Scientist: The target is a hydrophobin from Puccinia coronata f. sp. avenae: MQSSSFIALVALLLIQSQVAYSTFLCNDQSKIKSTVGYCMRKINTSDYIYKELRVWKKLGVEMIVMEANKAAPDLSGYTCPDTFLIVNRPVERRVCCQLPKSRATDGILMGYTETQIFQNCYARGT

The starting nanobody, numbered sequentially like the target, is: QVQLQESGGGLVQPGGSLRLSCAASGRLPKYYRMSWFRQAPGKEREFVAVAGWDASNTFYADSVQGRFTVSRDDAKNTVYLQMNSLKPEDTAVYYCAIEEWTEKESEYKYWGQGTQVTVSS

The two are predicted to dock like this:
């Protein structure tokens, strides 16, 4: 009885820790002023089977970016769920940015150079 | 390994000016930003300014906005802090730090040893 309750409690704490890591805030006052959350990954050579992404390559796009989901109504912040796919590949990074308007857009997806990302964003961990 | 060396601190009267420098050397990451922090006796270290790639990406703590100016010389891997209209409340050890883009999180990984700024009659 008590051993089973302890194992259940530890499992619950581990589950809560995992949920906490899936949410991130964009309010670090020791960083550049970048208040919008995004999910992103590097463009991959396999992406070039799509005509649209070949055009993005000519524009110098290196990163495929989408806005992060807002957290639940009672929580501030952003999420990039593990099930998020950007053109059939997983999200690689969570970032806070103040990005310029992209010249490369397709629906909710936006293309940026690596330099644009590193100059206008700071990374948030897992 | 990255090394940071601050210089330019000293004693100055209220209303005076100082210019701090921080030179970075060693194996610098491809993408990094340089920032200034300060720590007064008995207080926690606080952010002062971050040098962005241009003025629109530069950010100051409210307490120094309009009085301090951060600038950079990329050829020398050096950041500067021009401090004008200094107040006794600006008395602190000033540190420069490098914010590195890592695989998971942007962090202030490398810190200088600091330079003392004292504003007093």

Colleague: All structures here, and all verdicts on whether binding strengthens, weakens or holds, are computed rather than measured.

Scientist: The first round is Y31D+W53R. What do those binder residues touch?

Colleague: Y31, in CDR1, hydrogen-bonds to the target's E114 and lies against E114 and F118. W53, in CDR2, rests on the target's Q119. Predicted affinity falls sharply, and no reliable complex emerges. Aspartate may repel E114, but both swaps remove an aromatic ring, so either could be responsible.

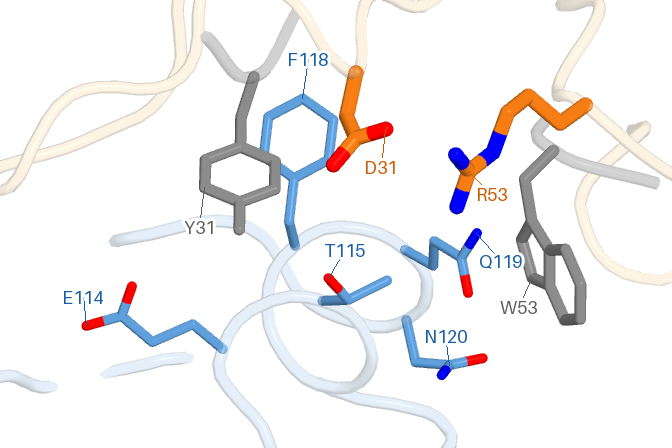
Y31D+W53R near the target's E114, F118 and Q119, with old side chains gray, new ones orange and target residues blue. Only one of the repeated predictions is pictured each time, with dashes for its possible hydrogen bonds; the discussion ignores those that don't recur across predictions.

Scientist: Back on the starting design, what about E103F+K104E+E105D in CDR3?

Colleague: E103 and E105 form salt bridges with the target's R93 and R124, while K104 and E105 hydrogen-bond to the backbone of its G125. The set is predicted to be strongly deleterious, leaving the binding mode unresolved. Phenylalanine cannot form a salt bridge, and the shorter aspartate may not reach R124.

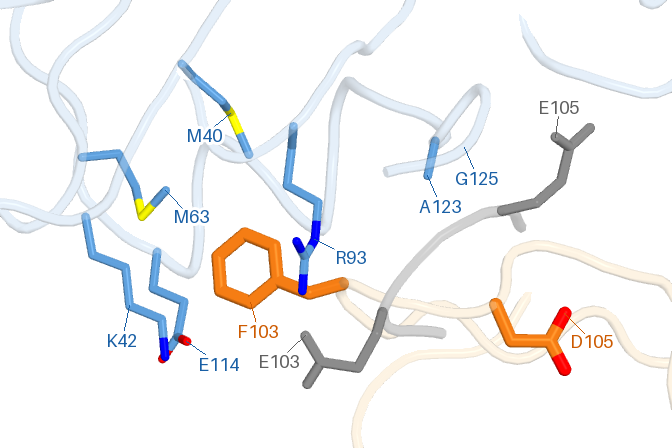
E103F and E105D near the target's R93, A123 and G125.

Scientist: And E99W+S106W+Y108L, also in CDR3?

Colleague: E99 touches the target's K31, and Y108 its S30 and K31. S106 sits against the target's Y122 and hydrogen-bonds to the A123 backbone. The predicted loss is large, with no dependable placement. Two tryptophans may crowd the loop, and leucine lacks tyrosine's hydroxyl.

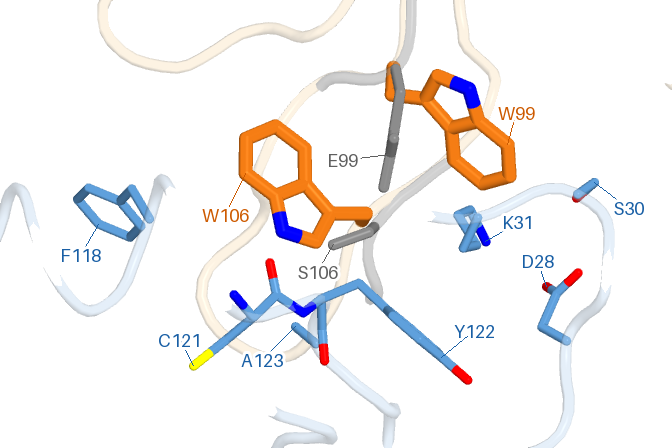
S106W and E99W, laid onto the earlier pose, near the target's K31, Y122 and A123.

Scientist: What does E99F+K104E do?

Colleague: Binder E99 lies against the target's K31, and K104 pairs backbone to backbone with its G125. Predicted affinity drops steeply, and the docking is uncertain. Losing an acid beside a lysine could matter, as could reversing the charge at 104.

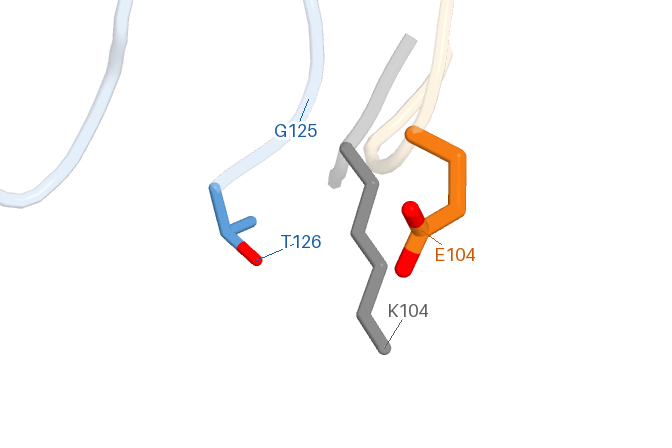
K104E beside the target's G125 and T126.

Scientist: How about W53Y+S56G+N57R in CDR2?

Colleague: W53 leans on the target's Q119, S56 has no lasting contact, and N57 only grazes the target's I32, Q119 and N120. This is predicted to be beneficial and becomes the running best. Y53 keeps the Q119 contact, and G56 stays clear of the target. R57 hydrogen-bonds to the target's S34 and N120 and to the backbone of K33 and N120, while binder W101 picks up the target's M40. Arginine's reach and multiple hydrogen-bond donors probably help, although the three swaps share the credit.

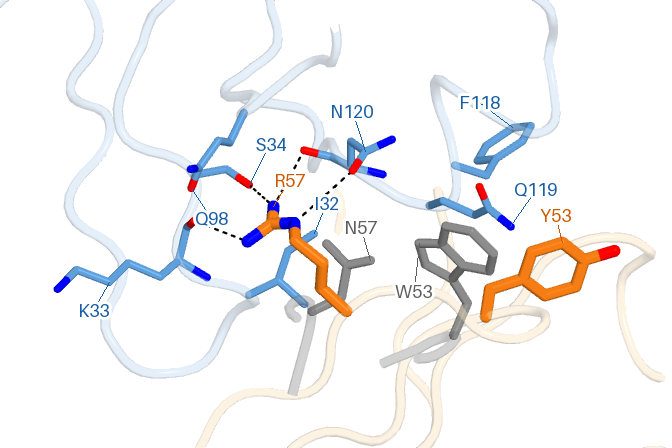
N57R and W53Y near the target's K33, S34, Q119 and N120.

Scientist: With those carried forward, what about Y31K+R33Y+S106D?

Colleague: Y31 contacts the target's E114 and F118, and S106 its Y122 and A123. R33, in CDR1, lies on the target's I32 and hydrogen-bonds to the backbone of F118 and C121. The combination is predicted to be highly deleterious, yielding no trustworthy structure. Tyrosine probably cannot replace arginine's several bonds to backbone carbonyls, though the other swaps may hurt too.

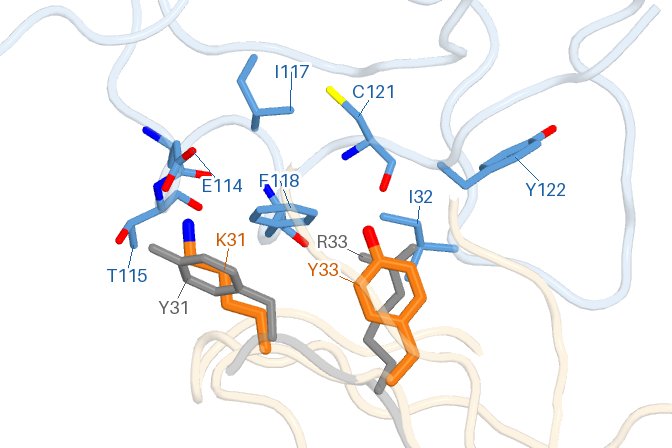
R33Y and Y31K, laid onto the earlier pose, near the target's I32, E114 and F118.

Scientist: Suppose asparagine returns, in R57N+E99D?

Colleague: R57 bonds to the target's K33, S34 and N120, and E99 touches its K31. Predicted affinity falls a long way. N57 bonds to N120 and the Q119 backbone but no longer to K33 or S34, while D99 still touches K31. Elsewhere, binder E103 gains a salt bridge with the target's R93, but binder V50 loses the target's I32 and Y31 stops packing on E114. Shorter side chains may let the interface shift.

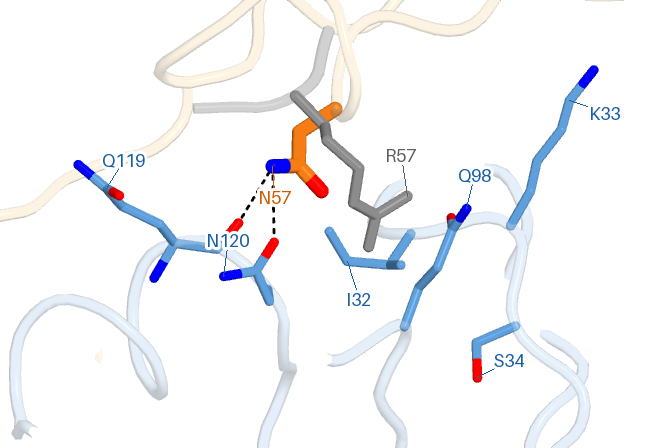
R57N near the target's K33, S34, Q119 and N120.

Scientist: Next comes Y31L+F59R+S106R.

Colleague: Y31 bonds to the target's E114, F59 in CDR2 covers its I32 and K33, and S106 holds its A123 backbone. The predicted effect is deleterious. L31 still touches E114 and F118, without the hydrogen bond. R59 bonds to the target's Q29 and K31 backbone, but R106 has no stable contact, and binder R57 lets go of S34 and the K33 and N120 backbone. The new contacts apparently fail to repay those losses.

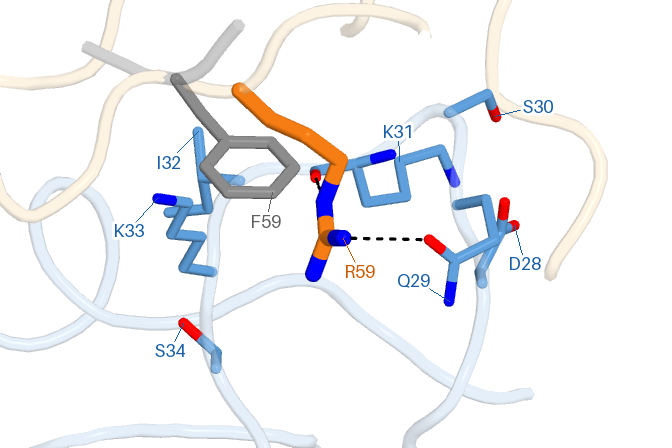
F59R near the target's Q29, K31, I32 and K33.

Scientist: What happens with R57K+E105G+S106F?

Colleague: R57 links the target's K33, S34 and N120, E105 pairs with its R124, and S106 bonds to its A123. Predicted binding is much weaker, without a convincing arrangement. Lysine keeps the charge but offers fewer bonding directions, glycine removes a salt bridge, and phenylalanine may be too bulky.

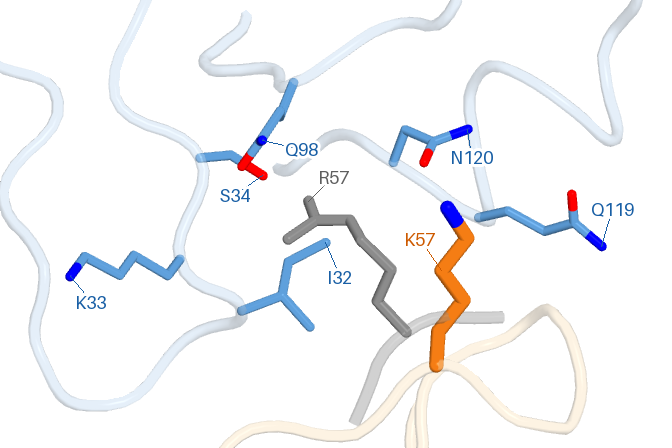
R57K, laid onto the earlier pose, near the target's K33, S34 and N120.

Scientist: And R57H+E99D?

Colleague: Again, R57 bonds to the target's K33, S34 and N120, and E99 meets its K31. Predicted affinity falls, though less than with R57N+E99D. H57 rests on the target's I32 and N120, bonding only to N120. D99 forms a salt bridge with K31, and binder V50 loses I32. Both rounds share D99, so histidine seems to suit 57 better than asparagine here, perhaps through its ring's packing.

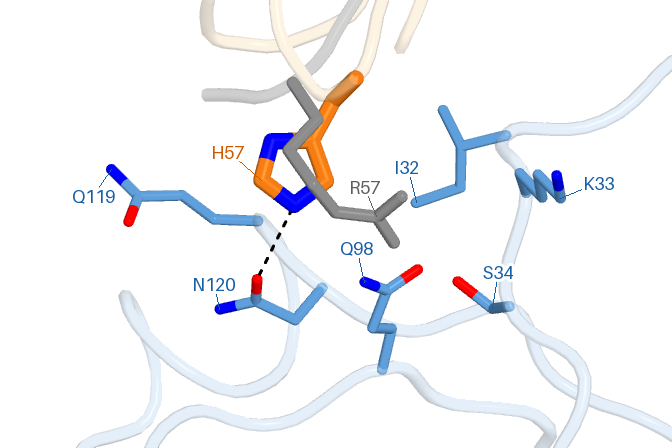
R57H near the target's I32, S34 and N120.

Scientist: What about Y31R+E103F?

Colleague: Y31 sits against the target's E114 and F118, and in the running best E103 bonds through its backbone to the target's R93. The pair is predicted to be very deleterious, and its placement is unreliable. Arginine could in principle pair with E114, but may cover F118 poorly. Removing an acid near R93 is another suspect.

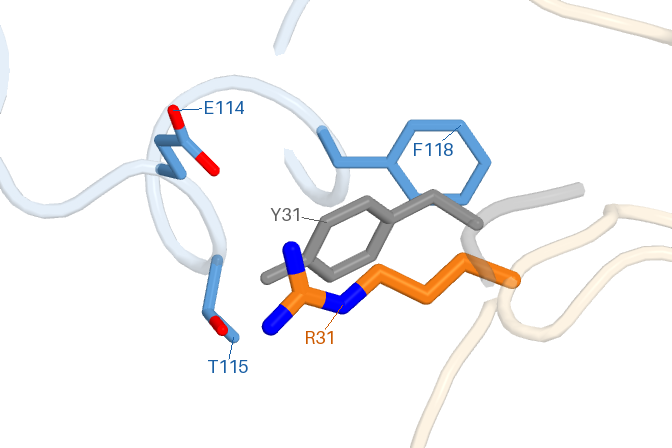
Y31R near the target's E114, T115 and F118.

Scientist: Then R33F+W101M+S106K?

Colleague: R33 bonds to the target's F118 and C121 backbone, and S106 to its A123. W101, in CDR3, nestles among the target's M40, R93, V95, I117, F118, C121 and A123. Predicted affinity plunges, with no credible complex. Methionine probably cannot fill that largely hydrophobic patch as tryptophan does, and phenylalanine offers no side-chain hydrogen bonds.

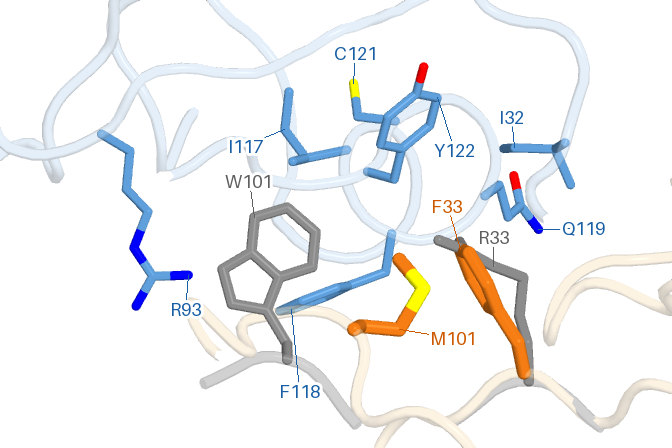
W101M and R33F, laid onto the earlier pose, near the target's I32, I117 and F118.

Scientist: How does V50Q+F59D+K104Y fare?

Colleague: V50 and F59, in CDR2, both touch the target's I32, F59 also touches its K33, and K104 bonds to its G125. A large predicted loss follows, and the binder finds no well-defined position. Polar replacements around a hydrophobic isoleucine are a plausible cause, but the swap at 104 cannot be excluded.

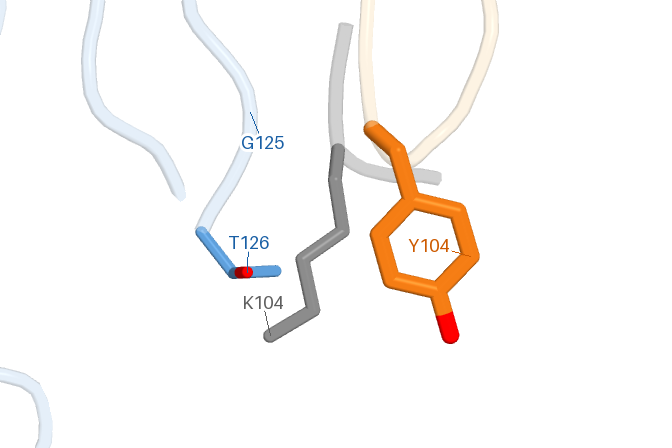
K104Y beside the target's G125 and T126.

Scientist: And R33L+K104H+S106D?

Colleague: These binder residues bond to the target's backbone: R33 at F118 and C121, K104 at G125, and S106 at A123. The swaps are predicted to be severely deleterious, with the geometry left in doubt. Leucine cannot donate arginine's hydrogen bonds, and aspartate may sit badly beside backbone carbonyls.

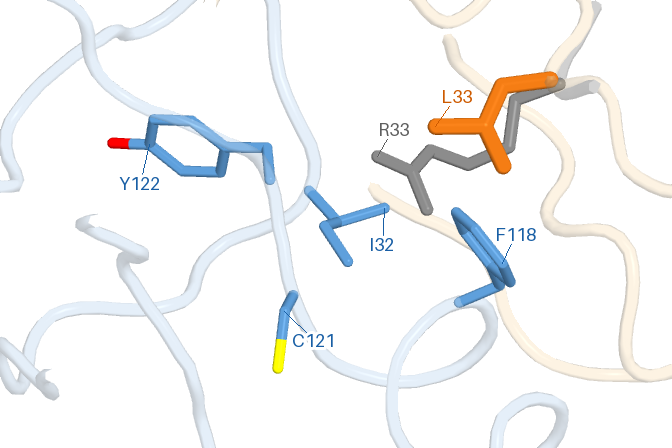
R33L, laid onto the earlier pose, near the target's I32, F118 and C121.

Scientist: What about T58S+K104R?

Colleague: T58, in CDR2, makes no persistent contact, and K104 pairs with the target's G125 backbone. Predicted affinity rises, making this the running best. S58 still stays off the target, and R104 keeps the same backbone bond, so these contacts don't explain the gain.

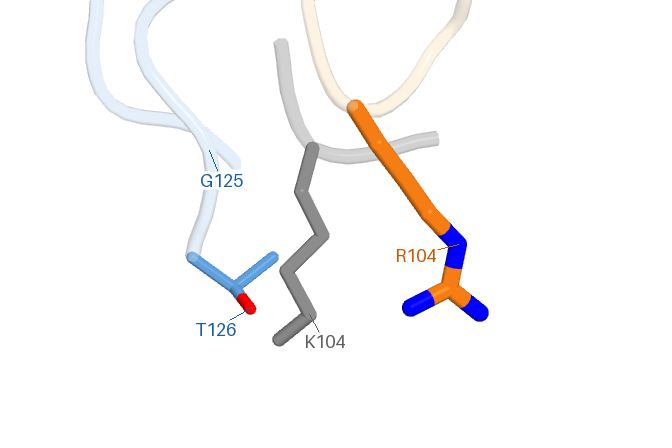
K104R beside the target's G125 and T126.

Scientist: Which design is best overall?

Colleague: That one, carrying W53Y+S56G+N57R+T58S+K104R. Its predicted binding is far better than the start's, with moderate confidence in the modelled interface. Its sequence is: QVQLQESGGGLVQPGGSLRLSCAASGRLPKYYRMSWFRQAPGKEREFVAVAGYDAGRSFYADSVQGRFTVSRDDAKNTVYLQMNSLKPEDTAVYYCAIEEWTERESEYKYWGQGTQVTVSS

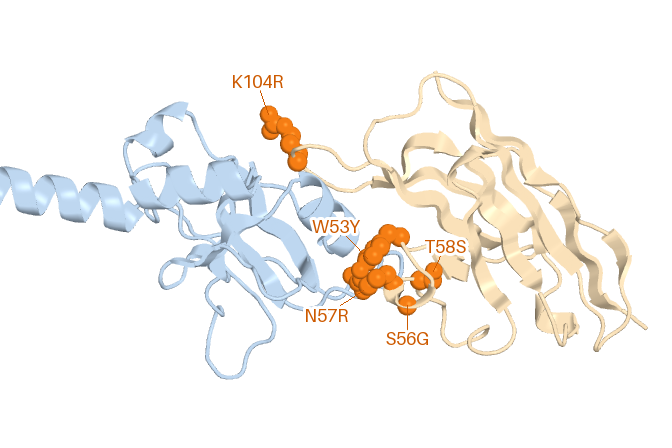
The final complex, with the target pale blue, the binder pale orange and changed side chains as orange spheres.

Scientist: So what does this target want from a binder?

Colleague: The predictions favor tryptophan at binder position 101, against the hydrophobic patch around the target's I117 and F118, and tyrosine at 31 beside its E114. They favor arginines at 33 and 57 to bond to exposed target backbone. In the final model, R57 also reaches the target's S34 and Q98.

In CDR3, they favor a small serine at 106 against the target's A123, glutamates at 99, 103 and 105 near its K31, R93 and R124, and a basic residue at 104. Binder V50, Y53 and F59 supply packing, while Y108 and framework F37 and F47 surround the target's S30.

They disfavor bulk or charge at 106, shorter side chains at 57, polar replacements around the target's I32, and losing Y31 or R33. Every round combines swaps, so each single-position preference remains an inference.